# Mutating a nanobody against the thioredoxin-like protein YusE

The starting design is a 121-residue nanobody (VHH) that sits against loops and neighbouring helices of YusE, a thioredoxin-like protein from Sporolactobacillaceae. All structures and binding effects here are computed, not measured.

Target sequence: MKDLSVEAYETMSEDGVVGLFFKTPFCGTCQLAEQLLNLTFQALDGKGTPTYMCRAGEWEEYLSEWRIESVPCLIFVKDGQVLEKLYAFESVTKLYQLYQHYQ

Starting binder: QVQLQESGGGLVQAGGSLRLSCAASGRGPIVAEFGWYRQAPGKERELVATIYLNGITEYADSVRGRFTIARDNAKNTVYLQMNSLNPEDTAVYYCNAWASTPDDPNHHLYWGQGTQVTVSS

Folding the sequences together gives this model.
Amino acid sequence: MKDLSVEAYETMSEDGVVGLFFKTPFCGTCQLAEQLLNLTFQALDGKGTPTYMCRAGEWEEYLSEWRIESVPCLIFVKDGQVLEKLYAFESVTKLYQLYQHYQ
Amino acid sequence: QVQLQESGGGLVQAGGSLRLSCAASGRGPIVAEFGWYRQAPGKERELVATIYLNGITEYADSVRGRFTIARDNAKNTVYLQMNSLNPEDTAVYYCNAWASTPDDPNHHLYWGQGTQVTVSS
């Protein structure tokens, strides 16, 4: 999962749905969520919505606008609009189904 | 819940110094990172400095070399030493914190109420 800066997001030419995964350093639940996402991406075999890792402290203005109050958090965004917001990283199976929905 | 309380703002002449403090209180908070932000009238709020639990710091270019962020983990308090102040540093200064508690291992974002810093020429 590739790091994404705010500047790179704002200049991104992607016209589809993108995944943004928000985390902080020193966050054990963020590390567990990231591990589940990486397993999910392996199961998707490159066919899932592109998903980026975002350092929450860098994204403060967007977190406020999108009302993201805790990490870990995964959102699906198209054209600056949040389509899905997930705080609970329950299983690879549920994450896989979520990614299939946004293919 | 975690609450943040800023102090130390005020009026100072250009070239002067101020030290801001922000204390995190609540039931056993562990603050993974503190940040100082500022907002001048008519401008967007901007990041000034960040300090992580391991002591690593990051600064905005506009304050590098003049401002120092530090934290006291025993007091759950962050400080911002502001030296060589100029009128462009005039703003409301906010602290924030990403923190967990014993009952919630996720990190939540908390904001202080802000403290005014005014630098006169």
């Amino acid at each position: 999962m590739k790091d994404l800066s705010v500047e790179a997001y704002e200049t991104m030419s992607e016209d589809g749905v993108v995944g943004l995964f928000f985390k902080t350093p020193f966050c054990g639940t963020c590390q567990l969520a990231e591990q589940l996402l990486n397993l999910t991406f392996q199961a998707l075999d490159g066919k899932g919505t592109p998903t980026y890792m975002c350092r929450a402290g860098e994204w403060e203005e967007y977190l406020s606008e999108w009302r993201i109050e805790s990490v870990p958090c995964l959102i699906f965004v198209k054209d600056g609009q949040v389509l899905e917001k997930l705080y609970a990283f329950e299983s690879v199976t549920k994450l896989y189904q979520l990614y299939q929905h946004y293919q | 819940q975690v609450q943040l309380q800023e102090s130390g703002g005020g009026l100072v002449q250009a070239g002067g110094s101020l030290r801001l403090s922000c204390a995190a209180s609540g039931r056993g908070p562990i603050v993974a990172e503190f940040g100082w932000y500022r907002q001048a009238p008519g401008k967007e709020r901007e990041l000034v400095a960040t300090i992580y639990l391991n002591g690593i710091t990051e600064y905005a270019d506009s304050v590098r070399g003049r401002f120092t962020i530090a934290r006291d983990n025993a007091k759950n308090t962050v400080y911002l030493q502001m030296n060589s102040l100029n009128p462009e540093d005039t703003a409301v200064y906010y602290c924030n914190a990403w923190a967990s508690t014993p009952d919630d291992p996720n990190h939540h974002l908390y904001w202080g109420q802000g403290t005014q810093v005014t630098v006169s020429s």

Numbering runs sequentially along each chain and follows no antibody scheme.

CDR3 supplies much of the interface. Its W98 rests against target T24, A56, L63, S70 and V71, while P105 through H108 lie along the target stretches T24–T29 and S70–V71. CDR2 meets target P25, F26 and R55. In the framework, Y37, R45 and W111 gather around target E60, and E44 lies near the like-charged target E61.

Each candidate is made from the reference, the best design so far, and compared with it.

## Candidate 1: H107->L

Binder H107 hydrogen-bonds to target T24 and the F26 backbone, touches C27, and pairs backbone to backbone with V71. The predicted interaction between the target and the H107->L variant suffers badly.

No reliable pose emerges. Leucine cannot make side-chain hydrogen bonds, which may explain the loss. The starting design remains the reference.

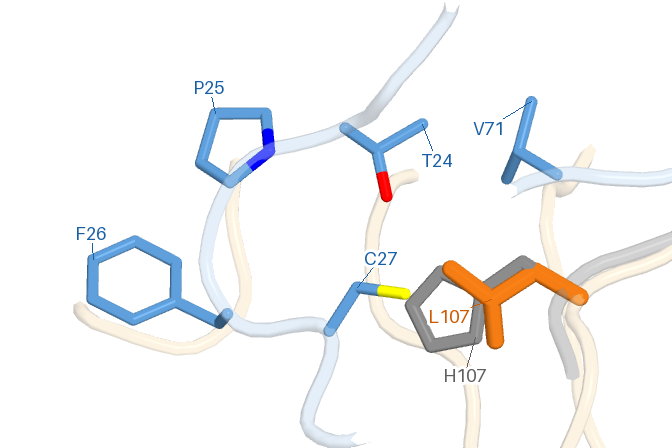
H107->L beside target T24, F26, C27 and V71, with the old side chain gray, the new one orange and target residues blue. Here and below, any dashes link polar atoms that lie close in one sampled model; the text goes by what most predictions agree on, which may be fewer bonds.

## Candidate 2: E33->Y/N106->S

Binder E33, in CDR1, grazes target T24, P25 and G57, while binder N106 hydrogen-bonds to target T29. Under E33->Y/N106->S, computed affinity goes down sharply.

The binder cannot be placed with confidence. Serine may fall short of T29, or tyrosine may crowd the interface, but the two effects cannot be separated.

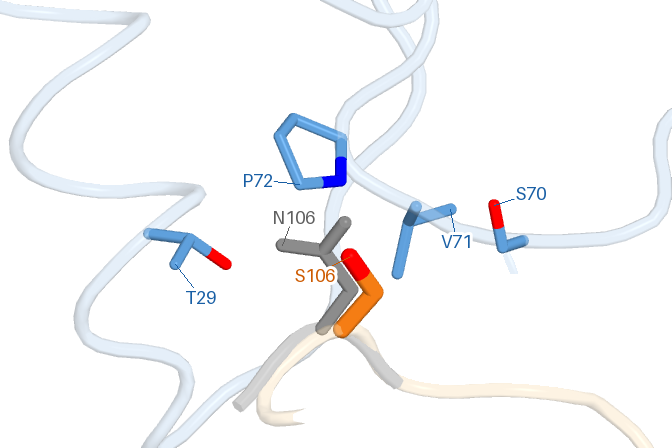
N106->S beside target T29, S70, V71 and P72.

## Candidate 3: N106->D

Binder N106, the partner of target T29, now changes alone. Predicted binding under N106->D is improved, and this candidate becomes the reference.

D106 keeps the hydrogen bond and also rests against target V71 and P72. Aspartate has nearly the shape of asparagine, and its charged oxygens may be better acceptors for T29.

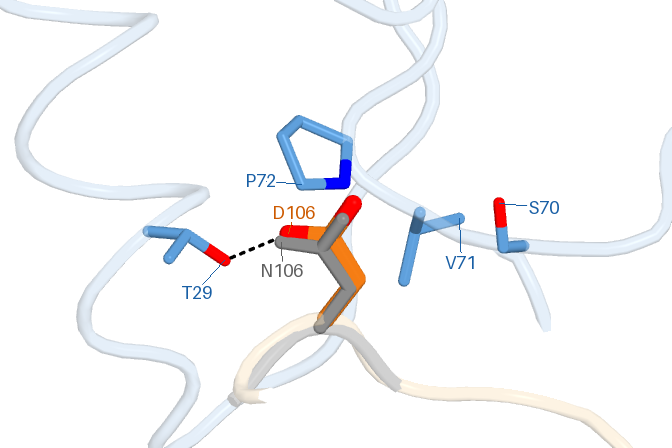
N106->D beside target T29, S70, V71 and P72.

## Candidate 4: N54->D/H107->N

Binder N54, in CDR2, leans on target F26. Binder H107 bonds to target T24 and the V71 backbone, and presses against C27 and V71. The modelled effect of the pair on binding is about neutral, so the reference stands.

D54 still touches F26. N107 retains the hydrogen bonds but gives up the packing. Asparagine may cover part of histidine's role, though the two mutations could also offset each other.

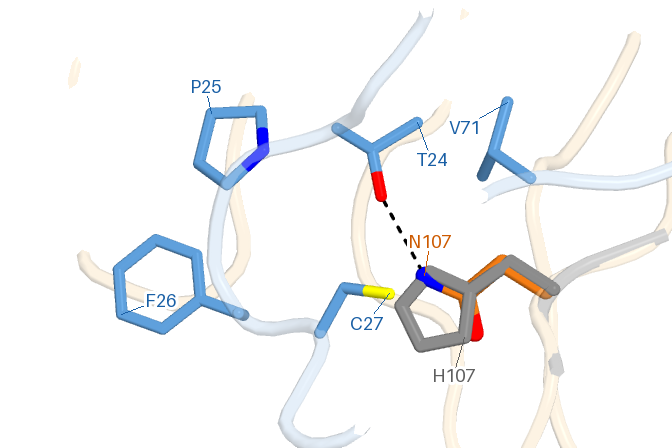
H107->N beside target T24, F26, C27 and V71.

## Candidate 5: W98->S/H108->N

Binder W98 spans target T24, A56, L63, S70 and V71, and binder H108 touches target S70. Carrying W98->S/H108->N, the binder is predicted to bind far worse than the reference.

There is no dependable pose. Removing a large ring from a mostly nonpolar patch is a plausible cause, although H108->N may contribute.

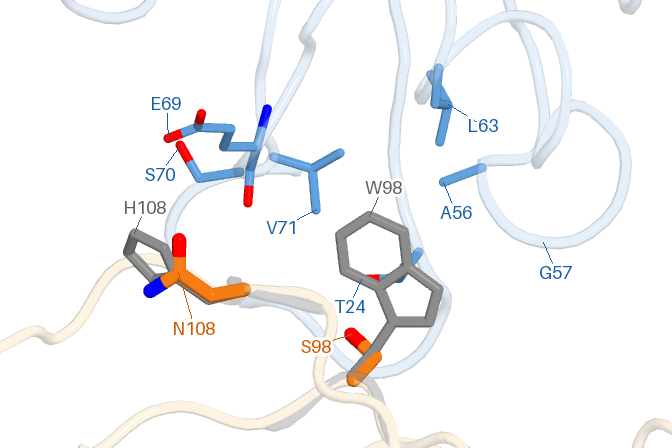
W98->S/H108->N laid onto the reference pose, with target T24, A56, L63, S70 and V71.

## Candidate 6: L53->H/N54->D

Binder L53 and N54 both lie against target F26. The computed interaction between the target and this variant suffers.

D54 stays on F26, but H53 finds no lasting contact. Losing leucine's nonpolar surface beside the aromatic ring is the likelier cause, though the pair does not isolate it.

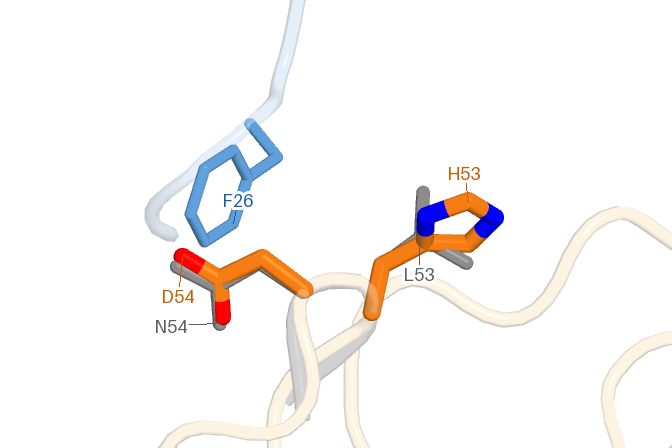
L53->H/N54->D beside target F26.

## Candidate 7: H107->W

Binder H107 sits among target T24, C27 and V71. Under H107->W, expected affinity goes down steeply.

The placement of the binder becomes uncertain. Tryptophan offers a ring and a hydrogen-bond donor, but is probably too bulky for a site that seems to prefer compact polar groups.

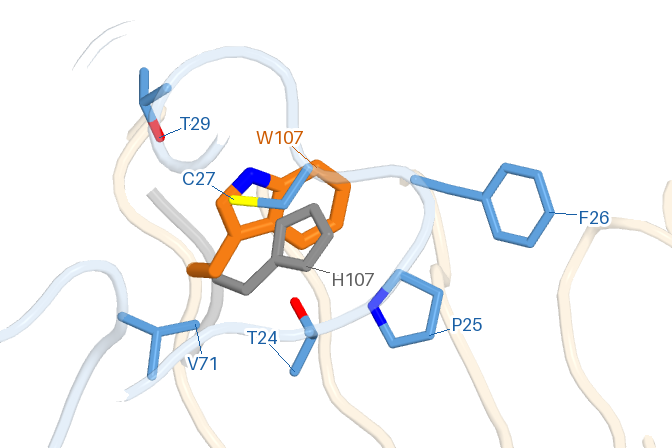
H107->W laid onto the reference pose, with target T24, F26, C27, T29 and V71.

## Candidate 8: L109->Y

Binder L109, in CDR3, only brushes target E69. Modelled binding under L109->Y is severely impaired.

No trustworthy pose results, and so faint a contact does not explain the loss. Tyrosine might crowd the target or alter the shape of CDR3.

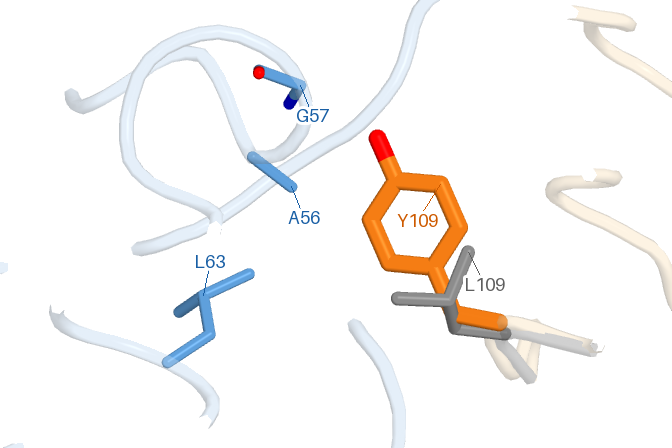
L109->Y laid onto the reference pose, with target A56, G57 and L63.

## Candidate 9: D106->G

Binder D106 hydrogen-bonds to target T29 and touches V71 and P72. The prediction for D106->G against the target is strongly unfavorable.

The complex has no well-defined arrangement. Glycine removes the side chain and loosens the backbone, and either change could unsettle this part of CDR3.

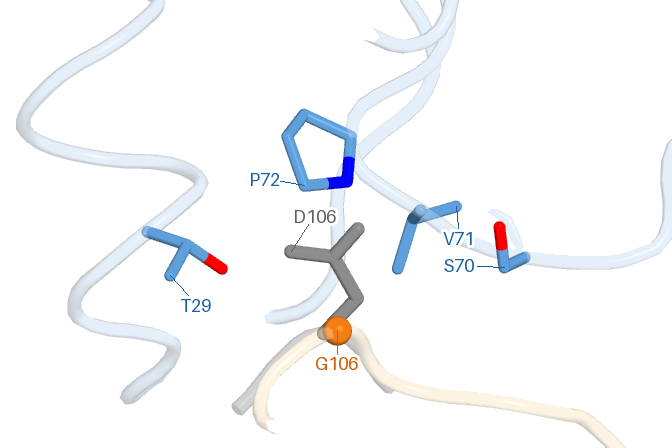
D106->G beside target T29, S70, V71 and P72.

## Candidate 10: E33->R/Y52->F

Binder E33 makes only glancing contact with target T24, P25 and G57. Binder Y52 rests on target P25 and hydrogen-bonds to R55. Carrying E33->R/Y52->F, the binder is expected to bind better than the reference, and both mutations carry forward alongside D106.

R33 lies against target G57 and forms a salt bridge with E60. F52 keeps P25 but loses the bond to R55. Binder Y37 and N96 gain hydrogen bonds to target E60 as binder R45 and W111 release it, and binder A32 meets target F26. Replacing a negative charge with a positive one near E60 plausibly drives the gain, but F52 may share the credit.

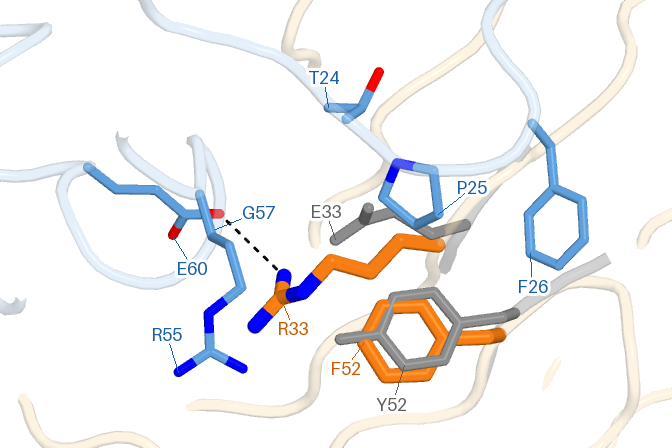
E33->R/Y52->F beside target P25, R55, G57 and E60.

## Candidate 11: R33->G/F52->W

Binder R33 engages target G57 and E60, and binder F52 covers target P25. The predicted interaction between the target and this variant suffers greatly.

G33 has no stable contact, while W52 touches target T24 and P25. Binder Y37 and N96 lose their bonds to E60, and binder A32 leaves target F26. The larger ring apparently cannot make up for the disrupted E60 network, and may itself fit poorly.

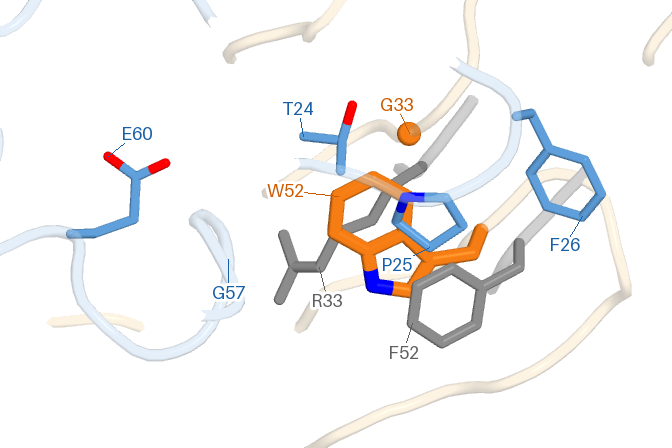
R33->G/F52->W beside target T24, P25, G57 and E60.

## Candidate 12: H107->N

Binder H107 bonds to target T24 and the backbones of F26 and V71, and fits against C27 and V71. Under H107->N alone, computed affinity goes down.

N107 keeps the V71 backbone pairing and touches T24 and C27, but the bonds to T24 and F26 disappear. Binder W98 also loses target T24. Asparagine costs less than leucine or tryptophan did on earlier references, suggesting that both polarity and histidine's shape matter.

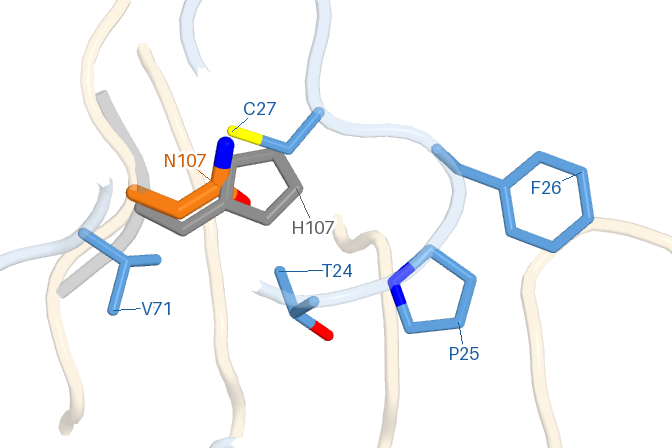
H107->N beside target T24, F26, C27 and V71.

## Candidate 13: R33->L

Binder R33 touches target G57 and pairs with the charge of E60. Predicted binding under R33->L is impaired.

L33 settles on target T24 and P25 instead. Binder N96 and W98 lose hydrogen bonds to E60, while binder W111 regains contact with it. This single mutation shows that arginine contributes in the model, probably by supplying the salt bridge and helping to organize the bonds around it.

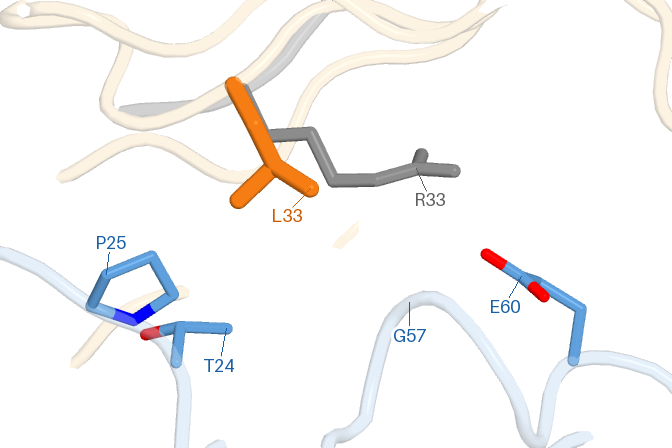
R33->L beside target T24, P25, G57 and E60.

## Candidate 14: N54->L

Binder N54 rests on target F26. N54->L has essentially no effect on predicted binding, and the reference is kept.

The pose, however, changes. L54 contacts target E84, L86 and L98, with a backbone hydrogen bond to E84. The tie therefore says little about whether leucine suits the place beside F26.

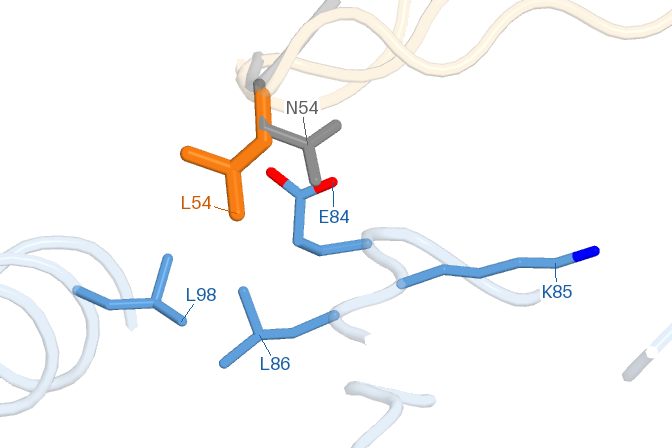
N54->L with the old binder laid onto the new pose, beside target E84, K85, L86 and L98.

## Candidate 15: N96->S

Binder N96, at the base of CDR3, hydrogen-bonds to target E60. Carrying N96->S, the binder is computed to bind much worse than the reference.

S96 hardly reaches E60, and a new contact between binder F52 and target F26 does not compensate. Serine is polar but probably too short to hold the bond.

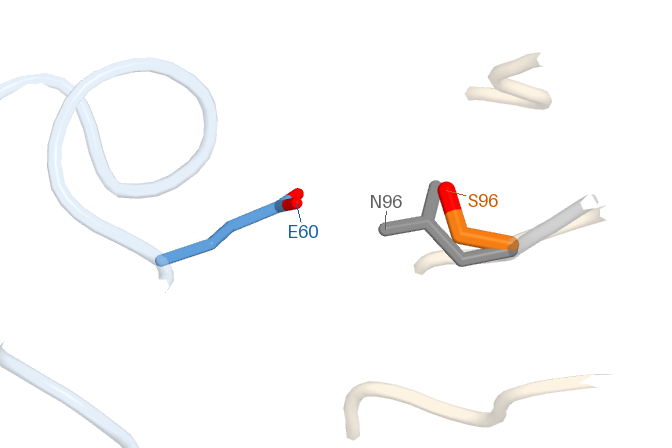
N96->S beside target E60.

## Candidate 16: N54->E

In the reference, binder N54 lies against target F26. The modelled interaction between the target and the N54->E variant suffers heavily.

E54 still touches F26, while binder A32 loses it. The longer charged side chain may disturb the local fit, but the contacts do not account for so large a drop.

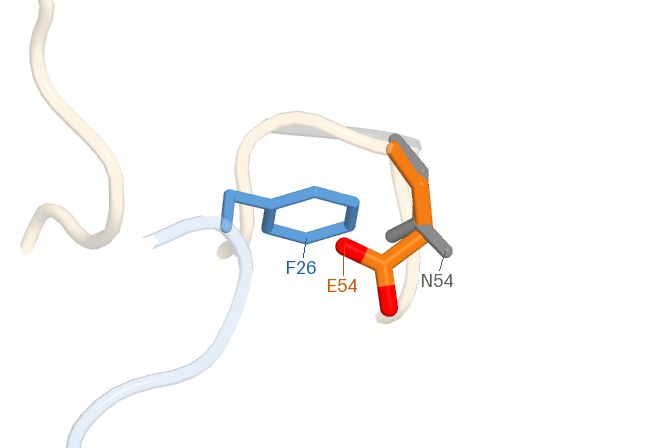
N54->E beside target F26.

## Candidate 17: N54->Y

An aromatic ring replaces binder N54 next to target F26. Under N54->Y, predicted affinity goes down.

Y54 keeps that contact, but binder A32 comes off target F26 and binder R33 off target G57. The added bulk may nudge CDR1 away from the target.

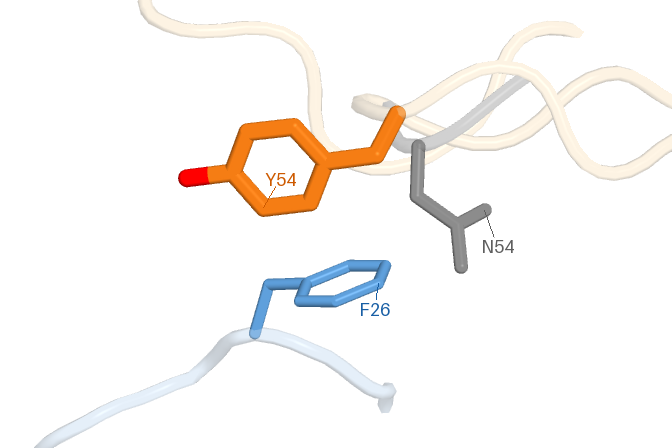
N54->Y beside target F26.

## Candidate 18: N54->D/T57->A

Binder N54 touches target F26, whereas binder T57, also in CDR2, has no persistent target contact. Computed binding under N54->D/T57->A is improved, and this candidate becomes the reference.

D54 stays on F26, A57 makes no lasting contact, and binder A32 loses F26. These contacts do not explain the gain, and neither mutation is tested alone. Aspartate does preserve asparagine's size, which may matter where larger replacements either lower predicted binding or change the pose.

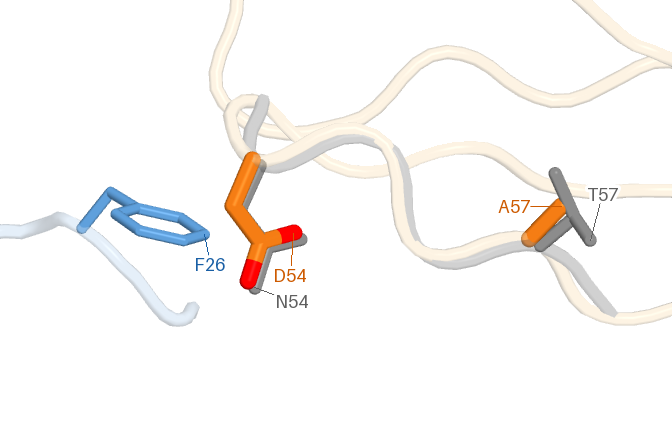
N54->D/T57->A beside target F26.

## The resulting design: E33->R/Y52->F/N54->D/T57->A/N106->D

Candidate 18 is the best design overall. It is predicted to bind far better than the starting design, and its interface is modelled with confidence.

Final binder: QVQLQESGGGLVQAGGSLRLSCAASGRGPIVARFGWYRQAPGKERELVATIFLDGIAEYADSVRGRFTIARDNAKNTVYLQMNSLNPEDTAVYYCNAWASTPDDPDHHLYWGQGTQVTVSS

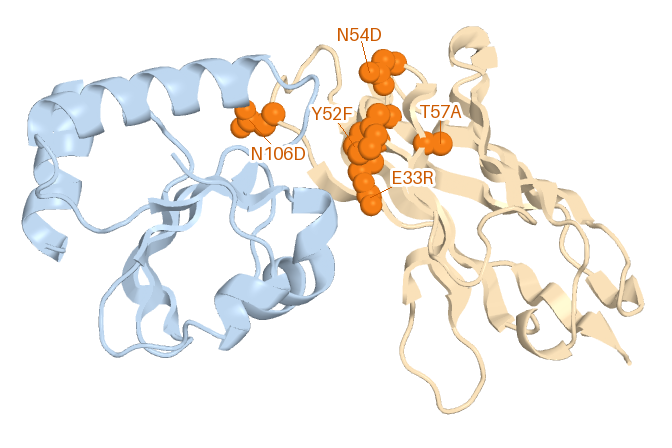
The whole final complex, with the target pale blue, the binder pale orange and the side chains that differ from the start as orange spheres.

## What this target wants from a binder

The predictions favor a CDR3 fitted closely to target T24–T29 and V71. Binder position 107 does best with histidine, which combines hydrogen bonds with packing, and position 106 with aspartate facing target T29. Binder W98 covers the patch around target A56, L63 and V71, although its replacement is tested only in a pair.

Around target E60, they favor a positive charge and donors long enough to reach it: binder R33, supported by N96, Y37 and W98. At target P25 and F26, the preferred binder has nonpolar F52 and L53 and a short polar residue at 54, with D54 and A57 favored as a pair.

The predictions argue against leucine, tryptophan or a lone change to asparagine at binder position 107, glycine at 106, serine at 96, tyrosine at 109, glutamate or tyrosine at 54, and giving up the arginine at 33.